# Recognition of a YbgC/FadM thioesterase by a nanobody

The target is a YbgC/FadM family acyl-CoA thioesterase from Pseudomonadota.

Target sequence: MNELKKEPFVWQLRVYFEDTDAGGVVYHSRYLNFFERARTEMLRAMGVSQTELREKHNLIWVVLDMNVKFRKAARLDDELLVDADLLWVKGVRQGFRQKMTRISDGATVAEAELSAVMLHADSLKPARMPDWIKAELLQNAE

Starting nanobody: QVQLQESGGGLVQAGGSLRLSCAASGSSSRFEMTGWYRQAPGKQREFVAISYRGQDFYAGSVKGRFTISRDNAKNTVYLQMNSLEPEDTAVYYCNVKVRWDSYWGQGTQVTVSA

Predicted structure:
Amino acid sequence: MNELKKEPFVWQLRVYFEDTDAGGVVYHSRYLNFFERARTEMLRAMGVSQTELREKHNLIWVVLDMNVKFRKAARLDDELLVDADLLWVKGVRQGFRQKMTRISDGATVAEAELSAVMLHADSLKPARMPDWIKAELLQNAE
Amino acid sequence: QVQLQESGGGLVQAGGSLRLSCAASGSSSRFEMTGWYRQAPGKQREFVAISYRGQDFYAGSVKGRFTISRDNAKNTVYLQMNSLEPEDTAVYYCNVKVRWDSYWGQGTQVTVSA
């Protein structure tokens, strides 16, 4: 997956029946799961799984807050493109922006801005983002 | 506002090739997403190919046969269609997205004869 290091990361997913509610649209909490999966797959594309981050680097990644804007409803079988861009790093905290786009019509379905912190997995004390991860995330940003 | 001009459609025999072009003009030349969609008579419009943030995505029915590309200097999006089949017969629409807005061309007819 070395070619992905030169391009912004984008994750493609499909809305499954389990994601929809009685109104026939994706339930709002499911969008958070879609955003999380994109962030997880971004790390994997960089060669790091959440398990490896903990086991090899003694780090876990925790979301502190998230602001989500729901623009258009997604429905069963929609295919969505979800990205993640590093906005800032301040001490042990980082900010990300994510956008979710539906393939069938190009619509922006949802957007998020969030802040996160890395912790040492053993002590749960704040940790700085490793420089190599920061460098990879900056290459992902447009 | 963005205006789109499609060209390159026409009649072709099965197994042939066509290249569609979509020239963009207007107040912005920077697009977050560009793509091609198609609609056959009596059917819903369906996705064909999208370019998003440097990555290309294709409908399963055209993967390996169609290629989306872009010439940034000419602000033009292309769809190279190879190994055409009668099932590819449709009006093909160019789409671009700028921030919150999506713009569509008027379409160009592609007809593939057996």
């Amino acid at each position: 997956m070395n070619e992905l290091k030169k391009e912004p990361f984008v994750w493609q997913l499909r809305v499954y029946f389990e994601d929809t509610d009685a109104g026939g649209v994706v339930y709002h909490s499911r969008y958070l799961n879609f955003f999380e999966r994109a962030r997880t797959e971004m790390l994997r594309a960089m060669g790091v799984s959440q398990t490896e981050l903990r086991e090899k680097h003694n780090l876990i990644w925790v979301v502190l807050d998230m602001n989500v804007k729901f623009r258009k409803a997604a429905r069963l079988d929609d295919e969505l493109l979800v990205d993640a861009d590093l906005l800032w790093v301040k001490g042990v905290r980082q900010g990300f922006r994510q956008k979710m786009t539906r393939i069938s019509d190009g619509a922006t379905v949802a957007e998020a801005e969030l802040s996160a912190v890395m912790l040492h997995a053993d002590s749960l004390k704040p940790a700085r983002m490793p420089d190599w991860i920061k460098a990879e995330l900056l290459q992902n940003a447009e | 506002q963005v205006q789109l001009q499609e060209s390159g459609g026409g009649l072709v025999q099965a197994g042939g090739s066509l290249r569609l072009s979509c020239a963009a003009s207007g107040s912005s030349s920077r697009f977050e997403m560009t793509g091609w969609y198609r609609q056959a008579p009596g059917k819903q419009r369906e996705f064909v190919a999208i370019s998003y943030r440097g990555q290309d995505f294709y409908a399963g029915s055209v993967k390996g046969r169609f290629t989306i590309s872009r010439d940034n200097a000419k602000n033009t999006v292309y769809l190279q269609m190879n190994s055409l089949e009668p099932e590819d017969t449709a009006v093909y629409y160019c789409n671009v997205k700028v921030r919150w807005d999506s713009y569509w061309g008027q379409g160009t007819q592609v007809t593939v004869s057996a």

The target's site combines strand residues, including L81, D83, K99 and E111, with loops around P8 and I103 to T108. The nanobody lays CDR2 across target V10 and L81, its framework against I103, and CDR3 beside T108. Numbering is sequential along each chain.

All structures and binding effects here are computed, not measured. Each design mutates the reference, the best nanobody so far.

## Design 1: M33N/G54Y

As long as M33N/G54Y is included, the binder is predicted to fall far short of the reference. Binder M33 originally rests against target G106, and binder G54 grazes target E7. The mutant cannot be placed reliably, so contacts do not reveal which mutation is responsible.

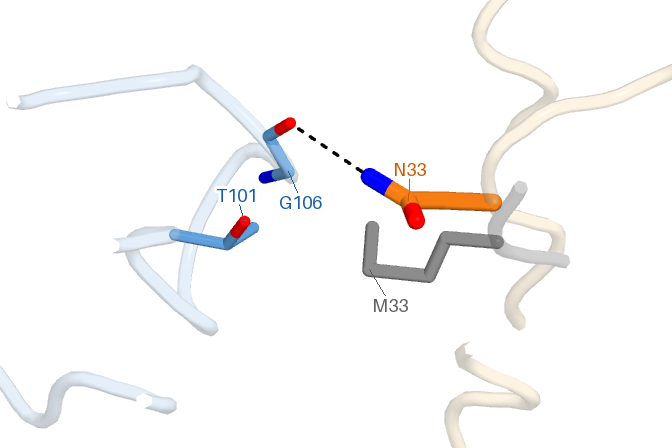
M33N near target T101 and G106, with the old side chain gray, the new one orange and target residues blue. Only one of the repeated predictions is pictured each time, with dashes for its possible hydrogen bonds; the text goes by what most predictions agree on, which may be fewer bonds.

## Design 2: R30N/G54V

When R30N/G54V is modeled, the complex is essentially unaffected. Binder position 30 has no persistent contact as either residue. The valine reaches target P8, a small nonpolar addition with no evident benefit.

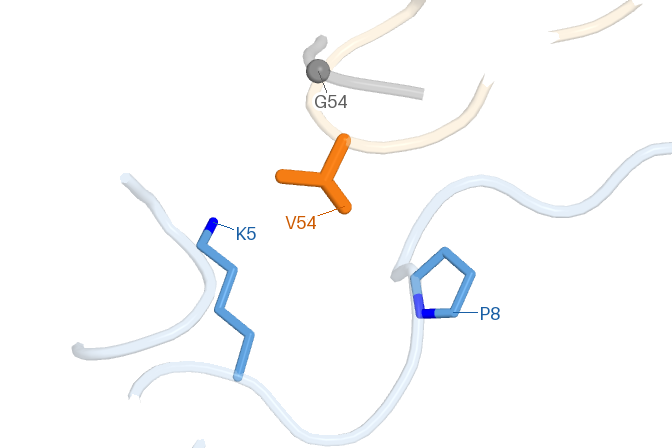
G54V with target K5 and P8.

## Design 3: K97N

K97N is predicted to be favorable for binding. The lysine hydrogen-bonds to target T108 and the G106 backbone. Asparagine keeps both bonds and adds one to target K99. A neutral side chain probably suits this lysine neighbor better than a second positive charge does. This design becomes the reference.

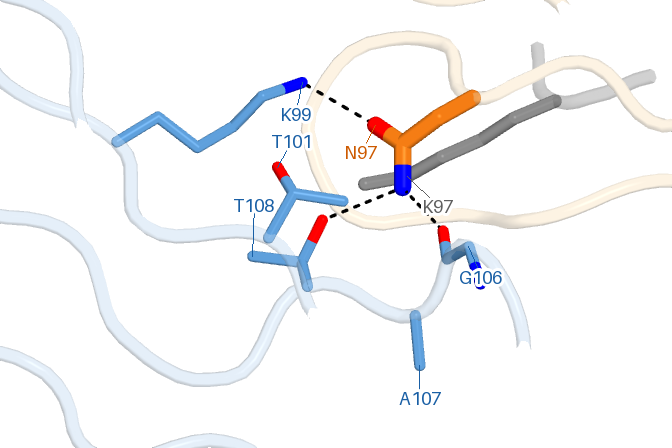
K97N with target K99, G106 and T108.

## Design 4: M33L/R53Y/W100Y

Once M33L/R53Y/W100Y is made, the predicted interaction is preserved. Leucine takes over methionine's contact with target T101. Tyrosine 53 gives up a salt bridge to target D85, but escapes the like charge of target R97 and lies against E7, P8 and D83. Tyrosine 100 loses tryptophan's contact with target T108 but hydrogen-bonds to E111. Gains and losses may cancel.

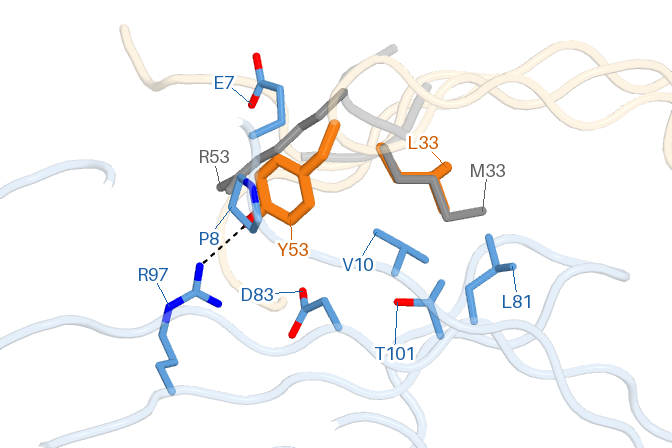
R53Y/M33L with target P8, D83, R97 and T101.

## Design 5: R99I

With R99I, predicted binding gets much worse. Binder R99 makes backbone hydrogen bonds to target K99 and T108, and isoleucine retains only the first. Binder N97 also loses its bonds to both residues. The β-branched side chain may distort CDR3, spreading the damage beyond one position.

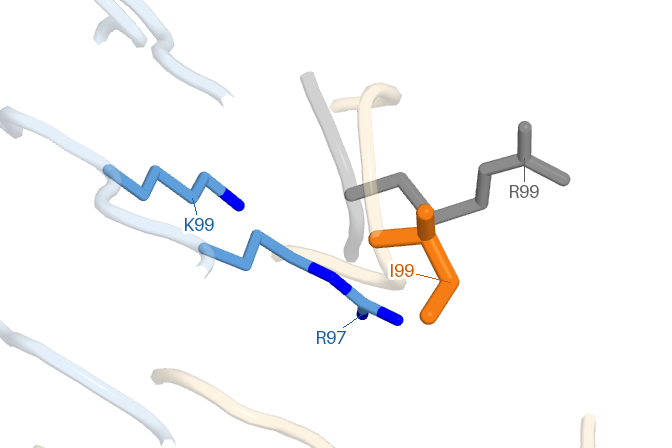
R99I with target R97 and K99.

## Design 6: E32D/S102N

The E32D/S102N change helps binding in the model. The shorter acid keeps its salt bridge to target K99, loses one to target R97, and no longer crowds the like-charged target D83. Serine 102 only skims the target, whereas asparagine hydrogen-bonds to the D105 backbone and contacts G106. Either mutation could be responsible, and both carry forward.

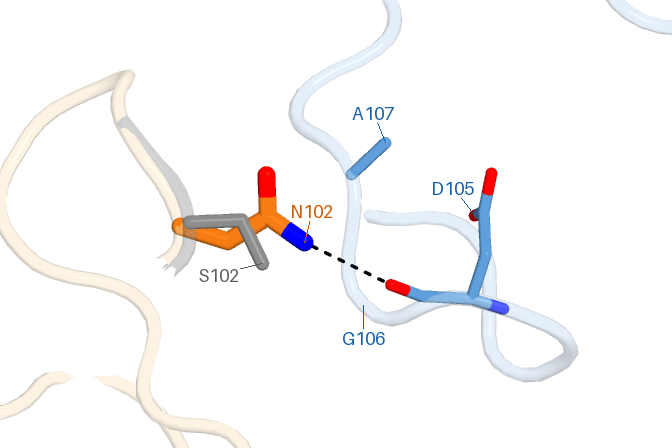
S102N with target D105 and G106.

## Design 7: D32G/R99P

With D32G/R99P included, the binder is expected to underperform the reference. Glycine forfeits the salt bridge to target K99, and proline, which lacks an amide hydrogen, loses the backbone bond to that same residue. Binder N102 also lets go of target D105 and G106. Either mutation could account for the decline.

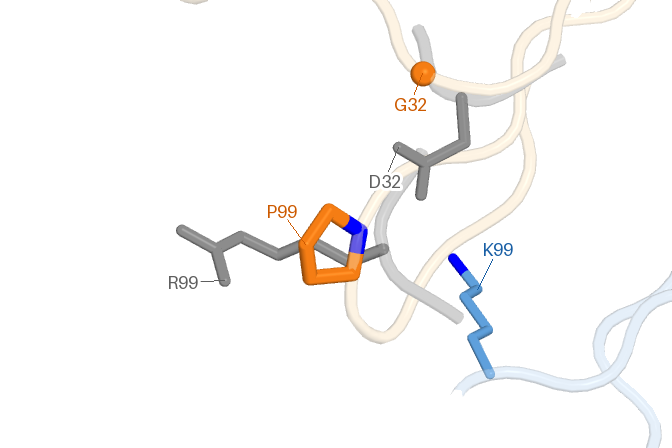
R99P/D32G with target K99.

## Design 8: M33L/F57Y

When M33L/F57Y is modeled, the complex is stabilized. Leucine still meets target G106, and the ring at binder 57 still covers target Q12 and L81. Nearby, binder Y52 gains a hydrogen bond to target T101, while binder N102 moves its bond from the D105 backbone to G106. The benefit may be a subtle adjustment of fit. This is the new reference.

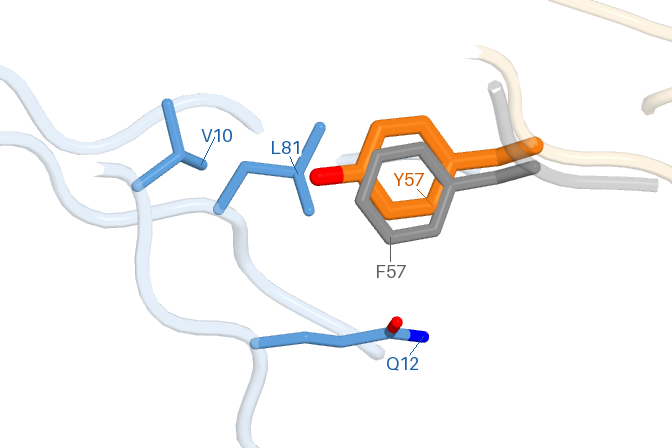
F57Y with target V10, Q12 and L81.

## Design 9: G54S/R99G

G54S/R99G is computed to be neutral for binding. Serine, like glycine, only brushes target E7. Glycine 99 keeps the backbone bond to target K99, which suggests that the main chain matters here more than the arginine side chain.

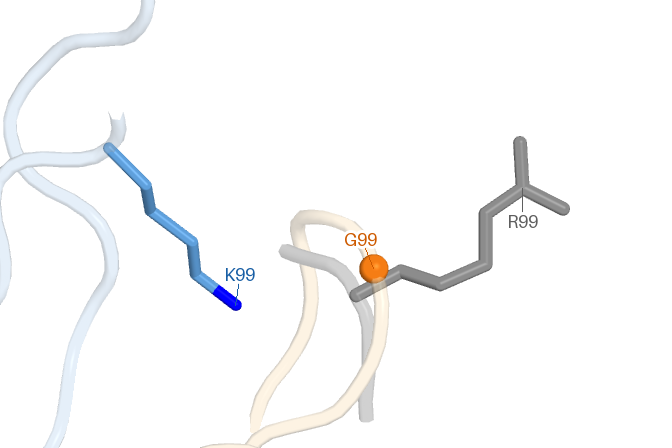
R99G with target K99.

## Design 10: G54S/W100S

Once G54S/W100S is made, the modeled interaction holds at the reference level. Position 54 remains peripheral. Binder W100 lies across target R71, T108 and E111, while serine still touches the first two and hydrogen-bonds to E111. A small polar group apparently serves this polar patch as well as a large ring.

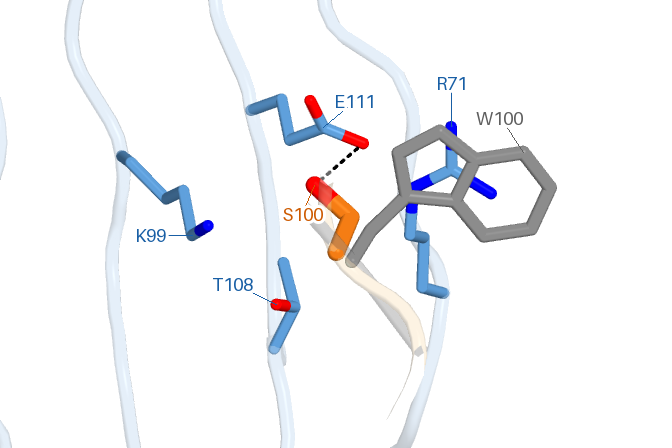
W100S with target R71, T108 and E111.

## Design 11: Y52S

When it comes to Y52S, predicted binding gets far worse. The tyrosine sits against target V10, L81 and T101 and hydrogen-bonds to D83 and T101. Serine makes neither bond and scarcely reaches V10 and L81. This patch seems to need both the ring's nonpolar surface and the reach it gives the hydroxyl.

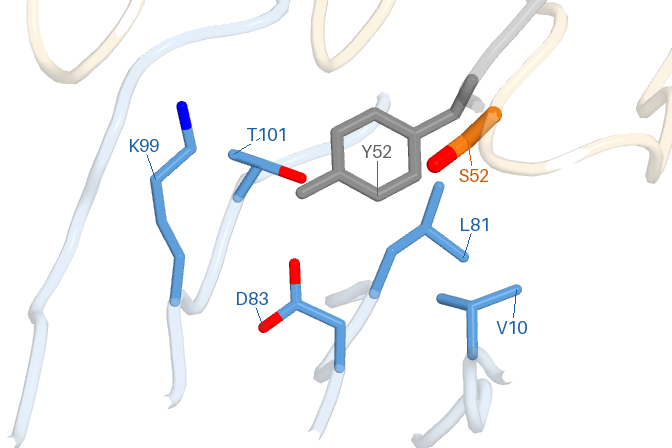
Y52S with target V10, L81, D83 and T101.

## Design 12: G54F/N95K/N102F

The G54F/N95K/N102F change is predicted to hurt binding severely. Phenylalanine 54 stays marginal to target E7. Lysine 95 bonds to the target backbone at D105 and G106, which asparagine hardly reached. However, phenylalanine 102 loses the bond to G106, and binder N97 loses its bonds to target K99 and T108. The bulkier residues may disrupt CDR3's polar network, though no single cause is isolated.

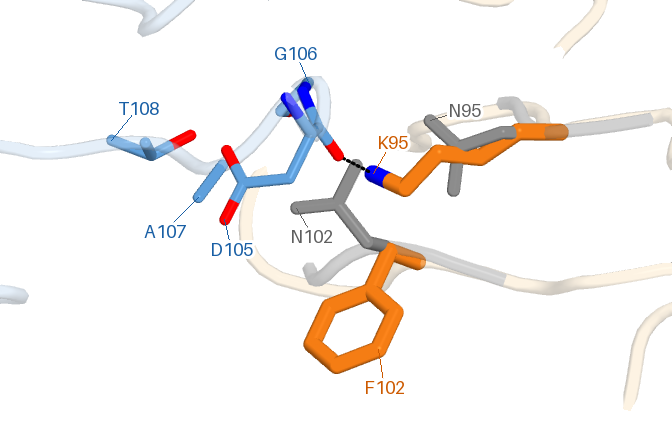
N95K/N102F with target D105, G106 and T108.

## Design 13: I50L/N97T

With I50L/N97T included, the binder is expected to track the reference closely. Leucine preserves the nonpolar contact with target I103. Threonine keeps the bond to the target's G106 backbone but drops those to K99 and T108. This tolerance suggests that K97N owes more to removing the lysine than to adding a hydrogen bond.

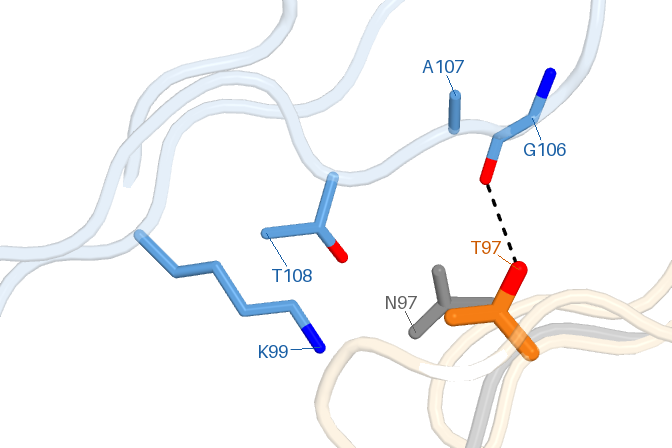
N97T with target K99, G106 and T108.

## Design 14: D56L/R99G/W100S

When D56L/R99G/W100S is modeled, the complex gains stability. Binder 56 has no lasting contact before or after. Glycine 99 retains the backbone bond to target K99, while serine 100 exchanges tryptophan's packing for a backbone bond to target T108 and a hydrogen bond to E111.

R99G and W100S were each neutral alongside G54S. Together they may let CDR3 settle closer, but D56L could also contribute indirectly. All three enter the reference.

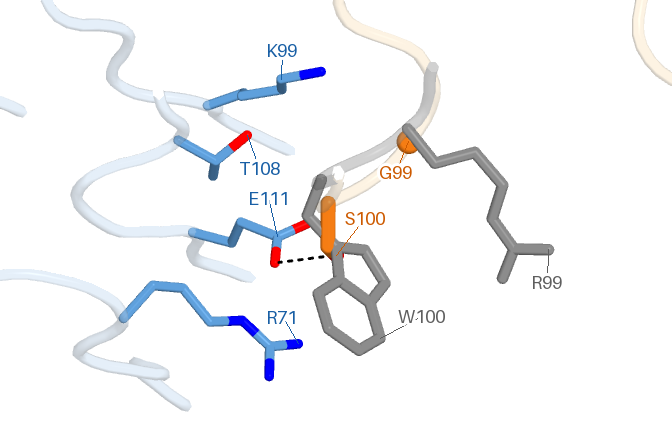
W100S/R99G with target K99, T108 and E111.

## Design 15: D32E/Q55I

D32E/Q55I is neutral for predicted binding. Either acid at binder 32 pairs with target K99. Isoleucine 55 loses glutamine's bond to the target's P8 backbone, but keeps contact with V10 and adds E7, perhaps in compensation.

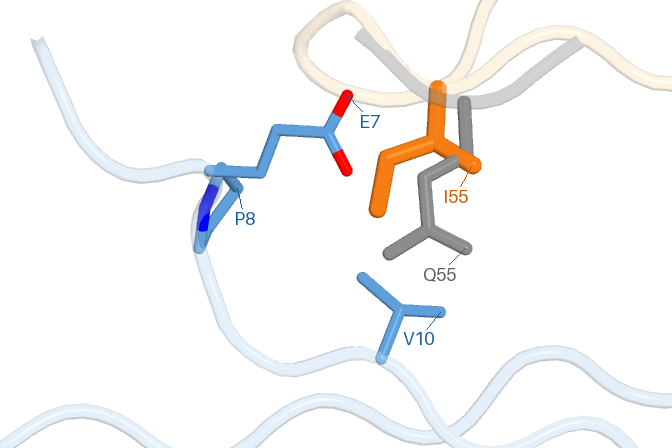
Q55I with target E7, P8 and V10.

## Design 16: G54R

Once G54R is made, the computed interaction is about as strong as before. Glycine merely grazes target E7, whereas arginine forms a salt bridge with target E142, as binder R30 and R53 now do too. E142 ends the chain and is probably mobile and exposed, which would make these pairs worth little.

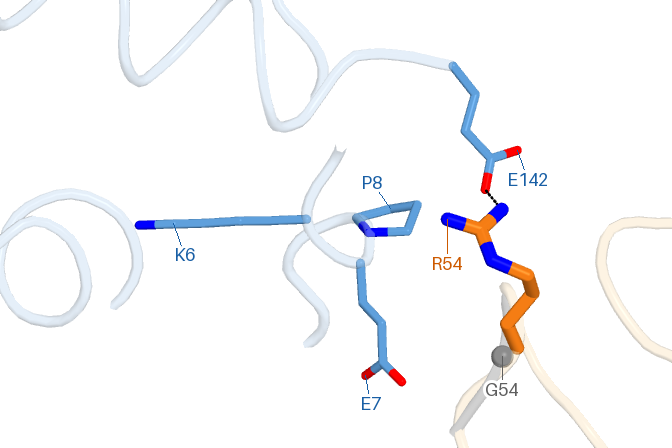
G54R with target E7, P8 and E142.

## Design 17: R53E

With R53E, modeled binding gets worse. Arginine forms salt bridges with target D83 and D85. Glutamate keeps the contact with target P8 and adds V10, but sets a negative charge beside both aspartates. Since neutral tyrosine was tolerated in design 4, albeit with other mutations, repulsion may matter more than the lost bridges.

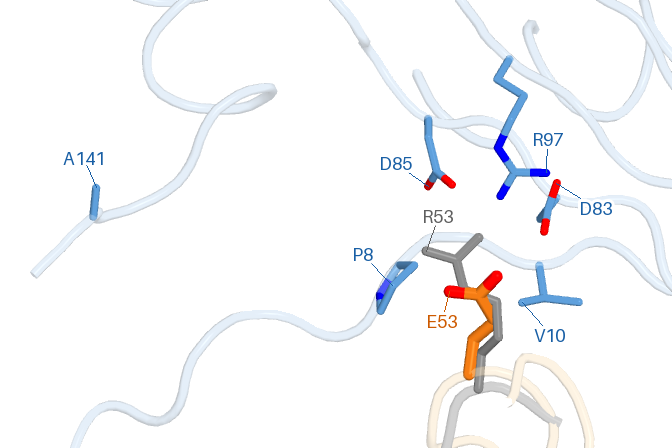
R53E with target P8, D83 and D85.

## Design 18: N95H/G99N

The N95H/G99N change is expected to hurt binding. Histidine makes fuller contact with target G106, but asparagine 99 loses the backbone bond to target K99. Binder S100 and N102 also lose their bonds to target T108 and D105, respectively. Either mutation may have shifted CDR3.

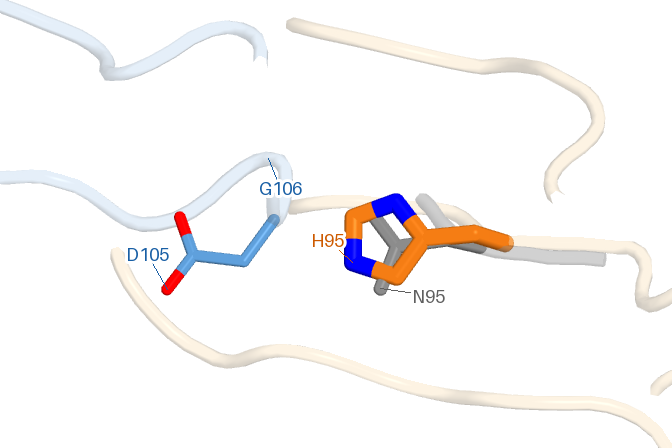
N95H with target D105 and G106.

## The resulting nanobody

Design 14 is the best overall, carrying E32D/M33L/D56L/F57Y/K97N/R99G/W100S/S102N. It is predicted to bind far better than the starting nanobody, with a confidently modeled interface.

Final sequence: QVQLQESGGGLVQAGGSLRLSCAASGSSSRFDLTGWYRQAPGKQREFVAISYRGQLYYAGSVKGRFTISRDNAKNTVYLQMNSLEPEDTAVYYCNVNVGSDNYWGQGTQVTVSA

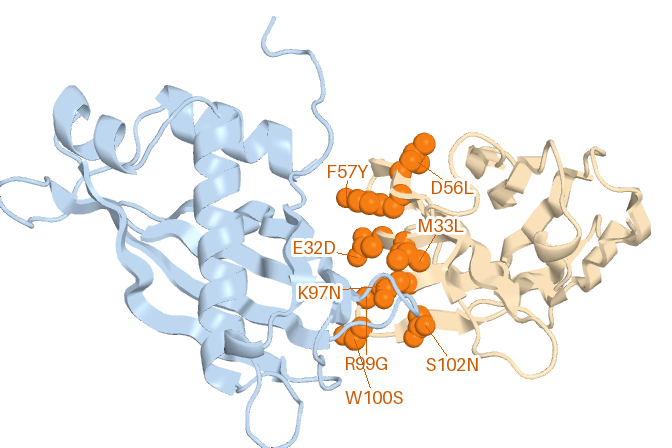
The final complex, with the target pale blue, the binder pale orange and side chains that differ from the start as orange spheres.

## What the target wants

The predictions favor tyrosine at binder 52, covering target V10 and L81 and bonding to D83 and T101. Around it, they support an aromatic ring at 57, arginine at 53 facing target D83 and D85, and an acid at 32 facing target K99. Nonpolar residues at binder 33 and 50 meet target G106 and I103. Binder Y37 and F47 also hold the I103 loop, but are untested.

In CDR3, the models favor a compact, neutral polar residue at 97, asparagine at 102, and glycine and serine at 99 and 100, preserving hydrogen bonds with target K99, the D105 to T108 stretch and E111. Extra contacts from binder 54 bring no predicted gain.

The predictions disfavor serine at binder 52, glutamate at 53, lysine at 97 and isoleucine at 99. Proline or asparagine at 99, glycine at 32, asparagine at 33, aromatics at 54 or 102, and larger residues at 95 are also suspect, although each appears only in combinations.